# Nanobody variants against a Pirellulaceae phosphatase

The target was a phosphatase from Pirellulaceae, possibly one domain of a larger protein. Its binding site spanned helices, strands and loops, mixing hydrophobic side chains with basic and acidic ones.

Target sequence: MKRFFQHLYAKSIYWPSYVYNWTMIRRLKWWRWYDEIDPHVFVGAVPSRKMAVDLAESGIKGVINTCHEYEGPLDVYKEHGVEQLYLPTVDFTPPSVEDIDEGVCFIEKFVAQEKDVYVHCKAGRARSATIVLCWLMKAKDMSPEQAQVYLLEKRRQVLATLYRRPVVQAYYRRLQETAKT

Starting nanobody: DVQLVESGGGLVQAGGSLRLSCAASGFNFRLNSMYWGRQAPGKGREWVSGIEGLSGFTAYASSVKGRFTISRDNAKNTLYLQMNNLKPEDTALYYCAKRLYYSEYGDLDDSSFYWGQGTQVTVSS

Backbone model:
């Protein structure tokens, strides 16, 4: 109890600098347009044209775009040798199992070549995160629950309930059936 | 593998300046946010400064704001900390860092970062 009030008192004395500093540090640590999930694999929000150039110049060689609402800056990607896989998914709906499989294979292709891939939807929280969650299950032999925890540790804004979605469970069952053979 | 190697520390008089460097390898430096932290003798590690990947947005601890400047050279995979108007209380082992995880509570948890070995800065009065 006493330590708690001492903590609050210290914060109140330095309130303007503490709030500014805390907000800036939390932005740098918490809210990001994109995050690195695993070596070579990034998840994020839809890039602007300028950001698409920056991603390409920074070594991104593959992009998965899950936005039904936006086909991407294809001219930028073509000019910079970036391959885009377009898996249009209506916002607030999950990708199909077939689209997830195609996306996972795309990630595997680039990771195997040690090339960086950027997987995005509008906000980088659900549609794109679902594909990467399923990739984690396959690539790292994780359960849906394990992949969900891993993904949240790397990108906080990911929806916490993706692992429970029927499409994720169906993809996991497919992985388990393949492993039996 | 991720490697972070700090250099540029030393002994300096109060009011003086030093420039720290951190050579990075084993990850996409340009896309990753980078950070400086420090640990004074007998104290816990504290955050000094951070710089975002791509955007270059910077932030500073209140104790160093206006005196320290973080920067990066993406072509050389190198992070810098320019330290001006140094004070005896700036004496510490200075580390560069890369974020590995977000902590559950959003605090500045040491375990959430990969830290270099550090470079010693000693400010004499």
């Amino acid at each position: 109890m006493k330590r708690f009030f001492q903590h609050l008192y210290a914060k109140s004395i330095y309130w303007p600098s503490y709030v500014y500093n805390w907000t800036m540090i939390r932005r740098l640590k918490w809210w990001r347009w994109y995050d690195e999930i695993d070596p070579h694999v990034f998840v994020g929000a839809v890039p602007s044209r300028k950001m698409a150039v920056d991603l390409a110049e920074s070594g991104i060689k593959g992009v998965i775009n899950t936005c039904h609402e936006y086909e991407g800056p294809l001219d930028v990607y073509k000019e910079h040798g970036v391959e885009q896989l377009y898996l249009p998914t209506v916002d607030f709906t999950p990708p199909s199992v077939e689209d997830i499989d195609e996306g996972v294979c795309f990630i595997e292709k680039f990771v195997a070549q040690e090339k960086d891939v950027y997987v995005h939807c509008k906000a980088g929280r659900a549609r794109s995160a679902t594909i990467v969650l399923c990739w984690l299950m396959k690539a790292k032999d994780m359960s849906p629950e394990q992949a969900q925890v891993y993904l949240l540790e790397k990108r906080r804004q990911v929806l916490a309930t993706l692992y429970r979605r029927p499409v994720v469970q169906a993809y996991y069952r497919r992985l388990q059936e393949t492993a039996k053979t | 593998d991720v490697q972070l190697v700090e250099s540029g520390g030393g002994l300096v008089q109060a009011g003086g300046s030093l420039r720290l460097s951190c050579a990075a390898s084993g990850f996409n430096f340009r896309l990753n946010s980078m950070y400086w932290g420090r640990q004074a003798p007998g104290k816990g590690r504290e955050w000094v400064s951070g710089i975002e990947g791509l955007s270059g947005f910077t932030a500073y601890a209140s104790s160093v704001k206006g005196r320290f400047t973080i920067s990066r050279d993406n072509a050389k995979n190198t992070l810098y900390l320019q330290m001006n108007n140094l004070k005896p209380e700036d004496t510490a082992l200075y580390y560069c860092a890369k974020r590995l995880y977000y902590s559950e509570y959003g605090d500045l948890d040491d375990s959430s970062f990969y830290w270099g070995q550090g470079t010693q800065v000693t400010v004499s009065s």

All structures and outcomes here were predicted by computation, and none was measured. Residues are numbered sequentially along each chain, not by an antibody scheme. Each variant was made from, and compared with, the best nanobody so far, called the parent sequence.

## 1. Arg99→Pro

Arg99→Pro in CDR3 ranked worse. Arginine had sat near the like charge of target Arg32, but with proline the nanobody could not be placed reliably. Restricting the loop's backbone may have outweighed any relief from repulsion.

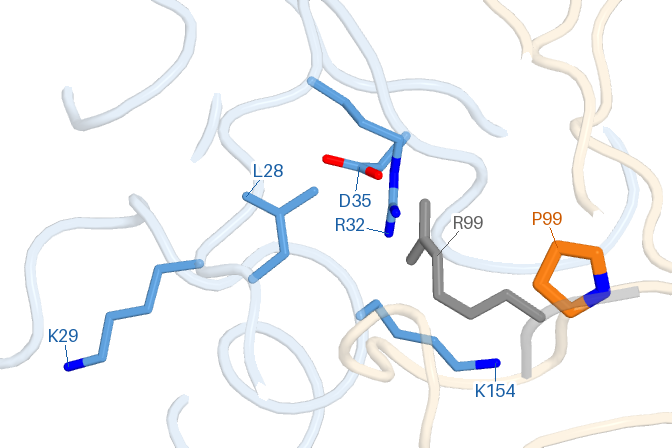
Arg99→Pro (old side chain gray, new orange) with target Leu28, Lys29 and Arg32 (blue). The close-ups each come from a single predicted structure, whose polar contacts are dashed; only those that persist from model to model count as bonds in the text.

## 2. Tyr35→Leu

With Tyr35→Leu in CDR1, the variant ranked far worse. Tyrosine had hydrogen-bonded to the backbone of target Leu28, and without it no dependable pose emerged. This particular parent sequence may have relied on that bond, which leucine's side chain cannot make.

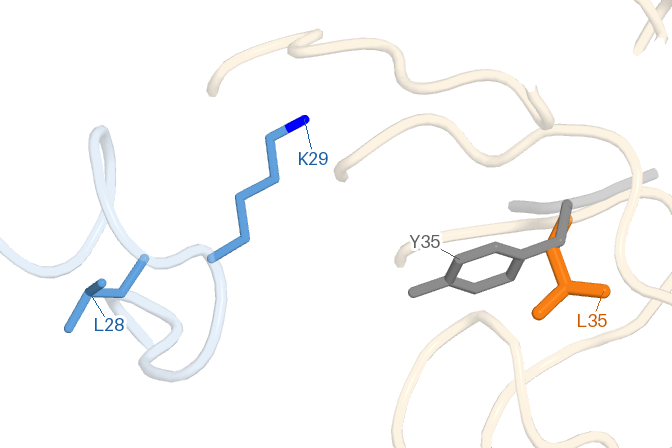
Tyr35→Leu with target Leu28 and Lys29.

## 3. Glu104→Ser

Glu104→Ser in CDR3 ranked better and was carried forward. Glutamate had only grazed target Trp30 and Arg156, and serine made no lasting contact. However, binder Asp107 now packed against target Lys29 and hydrogen-bonded to Trp30, suggesting that a small, neutral residue let the loop settle.

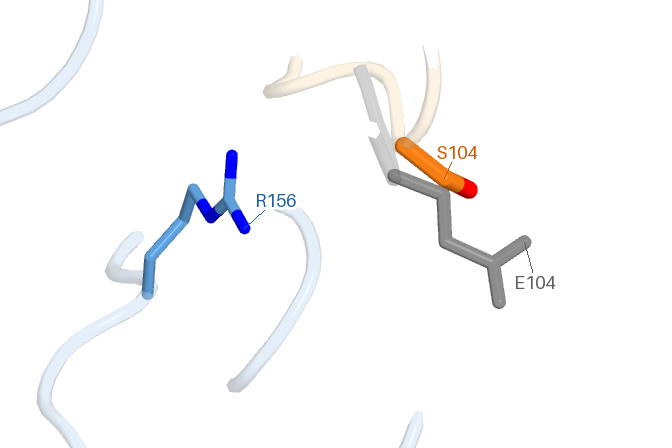
Glu104→Ser with target Arg156.

## 4. Leu54→Ile

The CDR2 edit Leu54→Ile ranked worse. Leucine had rested against target Tyr34, Met51 and Asp54; isoleucine traded Met51 for Leu55, and binder Asp107 lost its bond to target Trp30. Branching closer to the backbone probably suited this patch less well.

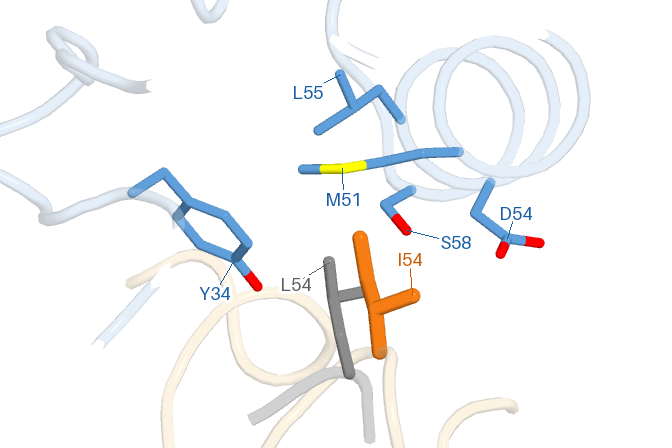
Leu54→Ile with target Tyr34, Met51, Asp54 and Leu55.

## 5. Glu52→Leu

Glu52→Leu in CDR2 ranked worse. Leucine kept the packing against target Leu28 and reached Trp31, but gave up the salt bridge to Arg27. Binder Phe57 also lost contact with that arginine, and binder Asp107 its bond to target Trp30. Hydrophobic contact apparently could not replace the charge pair.

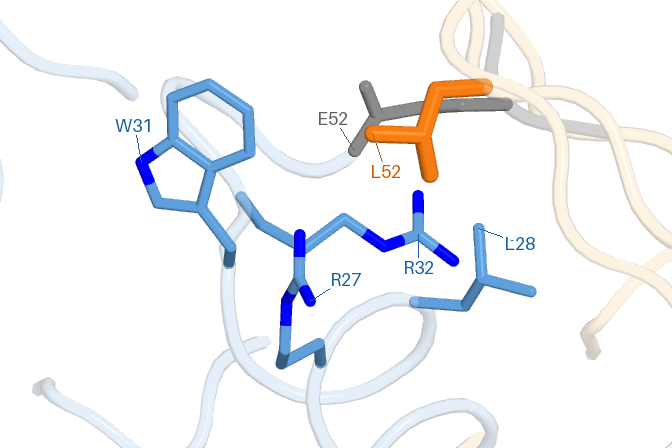
Glu52→Leu with target Arg27, Leu28, Trp31 and Arg32.

## 6. Leu31→Val and Ser103→Val

Together, Leu31→Val in CDR1 and Ser103→Val in CDR3 ranked far worse, leaving the pose uncertain. Leu31 had nestled against target Tyr34, Phe42, Ser58 and Ile60, whereas Ser103 had only brushed Arg156. Valine may have been too short for the largely hydrophobic patch, but neither edit was tested alone.

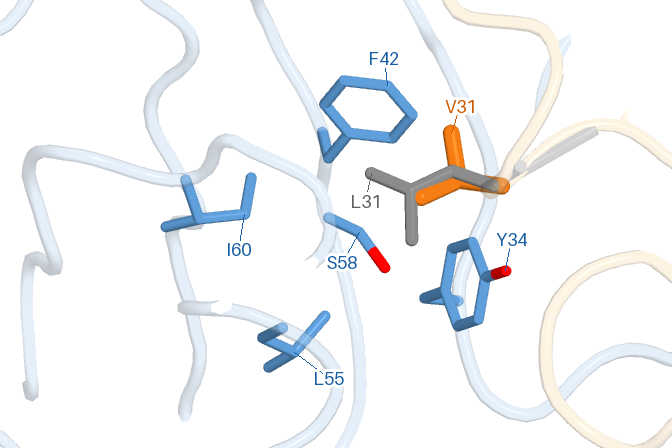
Leu31→Val, overlaid on the earlier pose, with target Tyr34, Phe42, Ser58 and Ile60.

## 7. Ser33→Asp

The variant carrying Ser33→Asp in CDR1 ranked better and became the parent sequence. Serine had scarcely reached target Leu28 and Arg32, while aspartate formed a salt bridge with Arg32, against which binder Glu52 now packed too. Pairing this charge seemingly outweighed the packing lost by binder Arg30, Phe57 and Arg99.

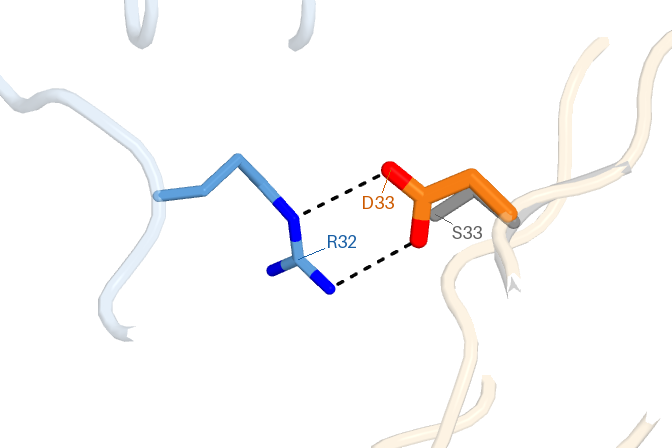
Ser33→Asp with target Arg32, the old binder overlaid on the new pose.

## 8. Leu108→Tyr

Leu108→Tyr in CDR3 ranked far worse. Neither residue held a steady target contact, so the effect was probably indirect. The pose shifted: binder Tyr102 gained a hydrogen bond to target Arg32, but binder Glu52 stopped packing there, and binder Ser103 lost its backbone bond to target Arg156.

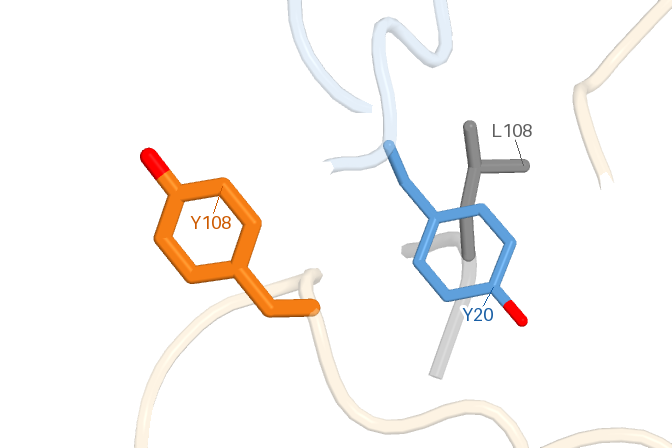
Leu108→Tyr with target Tyr20, the old binder overlaid on the new pose.

## 9. Ser104→Phe

After Ser104→Phe in CDR3, the design ranked far worse. Serine had lightly touched target Arg27 and Arg156, while phenylalanine made a backbone hydrogen bond to Arg156. The nanobody moved, perhaps to accommodate the ring, and its Tyr102 bonded to target Arg32 as its Glu52 lost packing there.

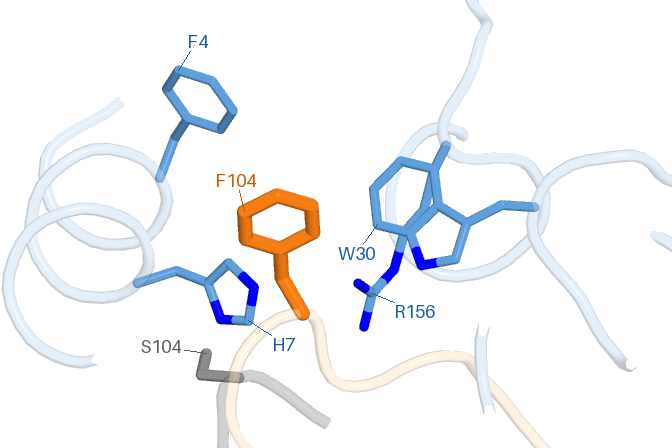
Ser104→Phe with target Phe4, His7, Trp30 and Arg156, the old binder overlaid on the new pose.

## 10. Asn28→Ser

In CDR1, Asn28→Ser ranked far worse. Asparagine had hydrogen-bonded to target Asp116 and the backbone of Ser58. Serine gave no reliable pose and was probably too short to bridge those partners.

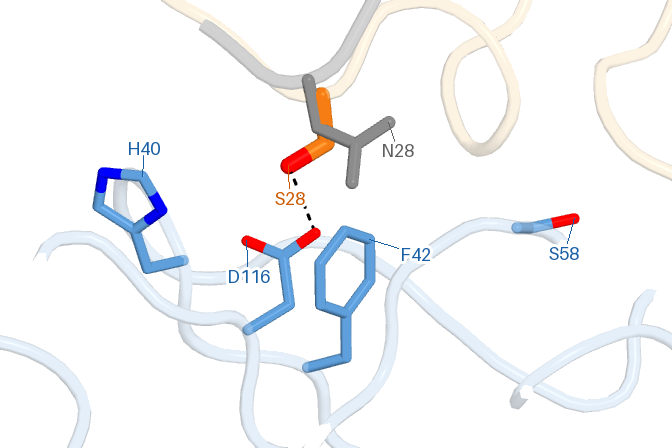
Asn28→Ser with target His40, Phe42, Ser58 and Asp116.

## 11. Asn28→Thr

Asn28→Thr ranked far worse. The parent's bonds to target Ser58 and Asp116 again gave way to an uncertain pose. Both results suggested that a small hydroxyl side chain could not replace the amide's reach and bonding geometry.

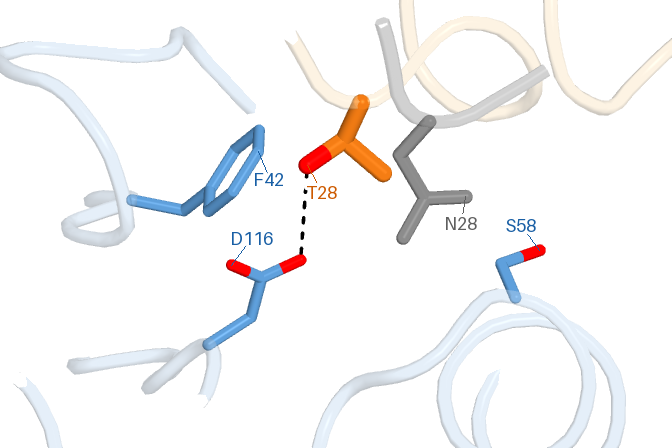
Asn28→Thr with target Phe42, Ser58 and Asp116.

## 12. Ser104→Asp

The Ser104→Asp variant ranked far worse. Yet serine's glancing contact with target Arg156 became a salt bridge, binder Tyr102 gained a backbone bond to that arginine, and binder Arg30 and Asp33 added packing. These contacts did not explain the result.

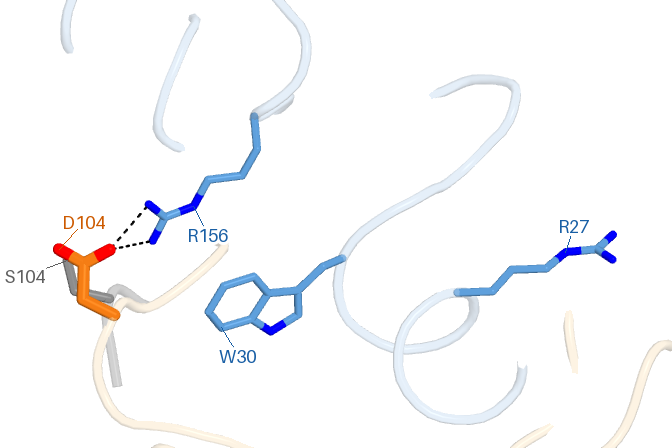
Ser104→Asp with target Arg27, Trp30 and Arg156.

## 13. Ser103→Gly and Ser104→Arg

Combining Ser103→Gly and Ser104→Arg in CDR3 ranked worse. Ser103's backbone bond to target Arg156 disappeared, and both new residues only skimmed the target. In the shifted pose, binder Tyr101 picked up target Lys154, while binder Tyr102 lost that packing and its bond to target Asp35. Glycine's flexibility or added positive charge near Arg156 could have been responsible.

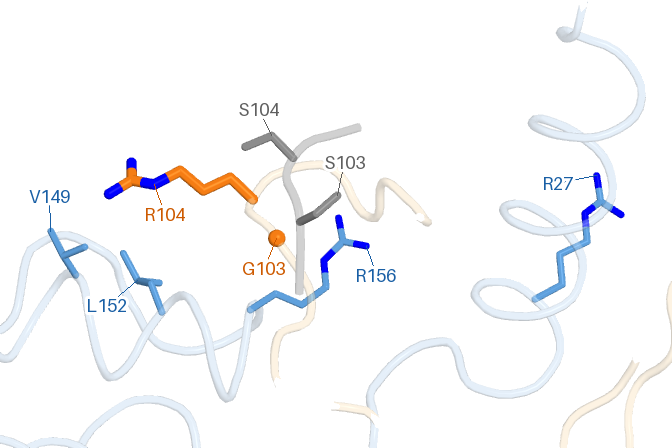
Ser103→Gly and Ser104→Arg with target Arg27, Val149, Leu152 and Arg156.

## 14. Phe57→Asp and Tyr105→Ser

Phe57→Asp in CDR2 with Tyr105→Ser in CDR3 ranked better, and both edits were kept. The pose changed as smaller polar residues replaced the aromatic rings, but neither position contacted the target consistently on either side of this comparison. The contacts left the gain unexplained, and neither edit could be credited alone.

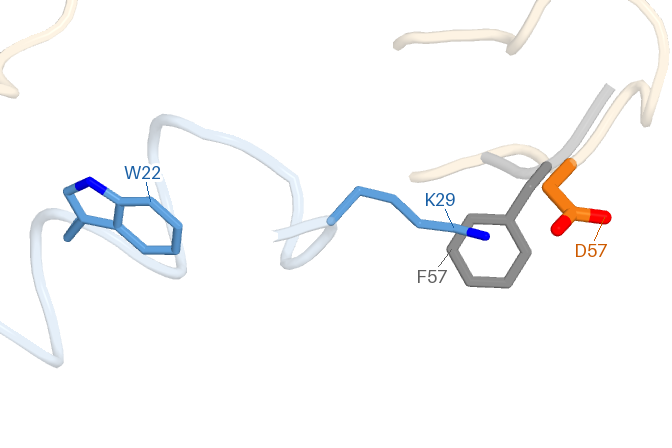
Phe57→Asp with target Trp22 and Lys29.

## 15. Phe113→Tyr

Phe113→Tyr in CDR3 ranked about the same and was not kept. Neither ring engaged the target steadily, so the added hydroxyl presumably had little to act on.

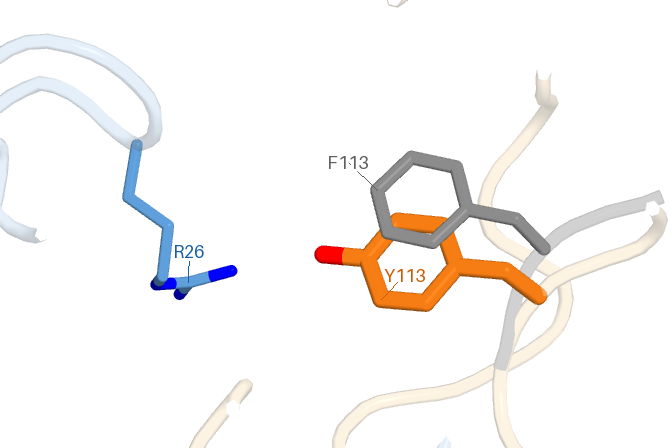
Phe113→Tyr with target Arg26.

## 16. Leu54→Trp

With Leu54→Trp in CDR2, the nanobody ranked far worse. Both residues lay against target Tyr34, Met51 and Asp54, so the partners alone offered no explanation. Taken with the isoleucine variant, this suggested that leucine's size and shape mattered beyond its hydrophobicity.

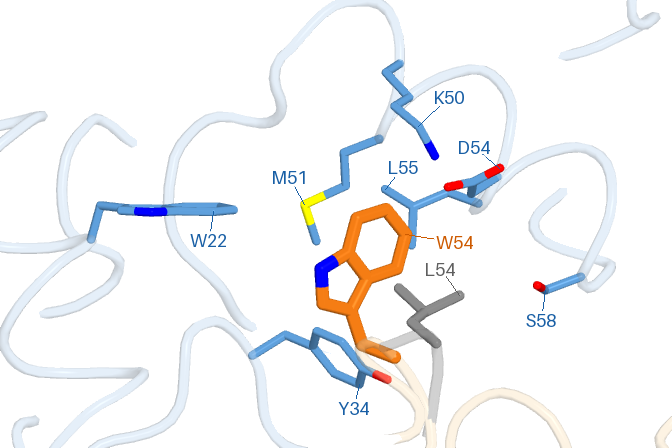
Leu54→Trp with target Tyr34, Met51, Asp54 and Leu55.

## 17. Tyr35→Leu

Applied to the current parent sequence, Tyr35→Leu in CDR1 ranked better and was retained. Tyrosine no longer had its bond to target Leu28, and leucine made no steady contact either. As the pose shifted, binder Arg30 gained a salt bridge to target Asp54, and binder Asp33 packed against target Leu28 and Arg32. The same edit had ranked far worse in variant 2, so the intervening edits had probably made tyrosine dispensable.

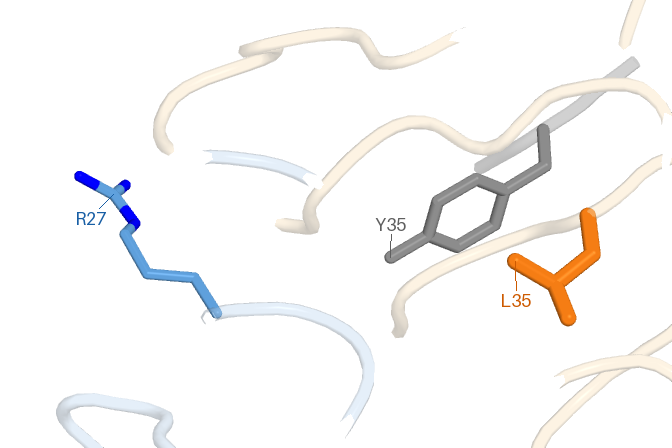
Tyr35→Leu with target Arg27.

## The final design and what the target favors

Variant 17 was the best overall and ranked far better than the start, with a confidently predicted interface. It carried Ser33→Asp, Tyr35→Leu, Phe57→Asp, Glu104→Ser and Tyr105→Ser.

Final nanobody: DVQLVESGGGLVQAGGSLRLSCAASGFNFRLNDMLWGRQAPGKGREWVSGIEGLSGDTAYASSVKGRFTISRDNAKNTLYLQMNNLKPEDTALYYCAKRLYYSSSGDLDDSSFYWGQGTQVTVSS

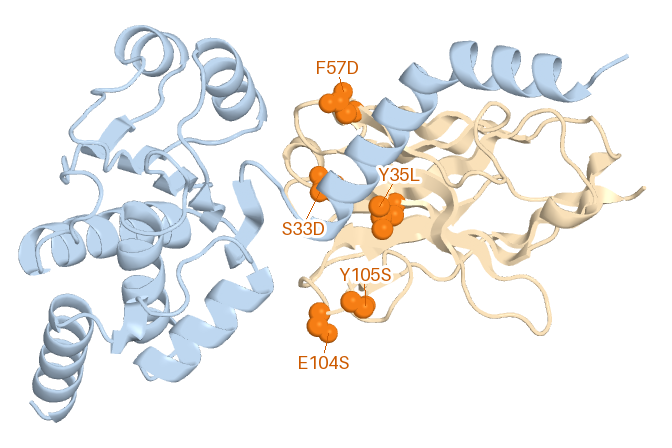
The final complex, with the target pale blue, the binder pale orange and side chains that differ from the start as orange spheres.

The predictions favored acidic binder residues facing the target's arginines: in the final pose, Asp33 paired with Arg32, Asp57 with Arg27, and Glu52 with both. Conversely, binder Arg30 met target Asp54 and Glu57, and binder Lys98 met target Glu36. Leucines at binder positions 31 and 54 covered the surface around target Tyr34, and the amide of binder Asn28 linked target Ser58 and Asp116. In CDR3, Tyr102 supplied aromatic packing and a hydrogen bond to target Asp35, while the loop's backbone bonded to target Glu153, Lys154 and Arg156.

On the binder, the predictions favored small, neutral serine at 104 over acidic or bulky residues. They disfavored shortening Asn28, removing the charge at 52, reshaping Leu54, and placing proline at 99 or tyrosine at 108. Leucine at 35 was favored only in the later parent, where tyrosine no longer bonded to the target.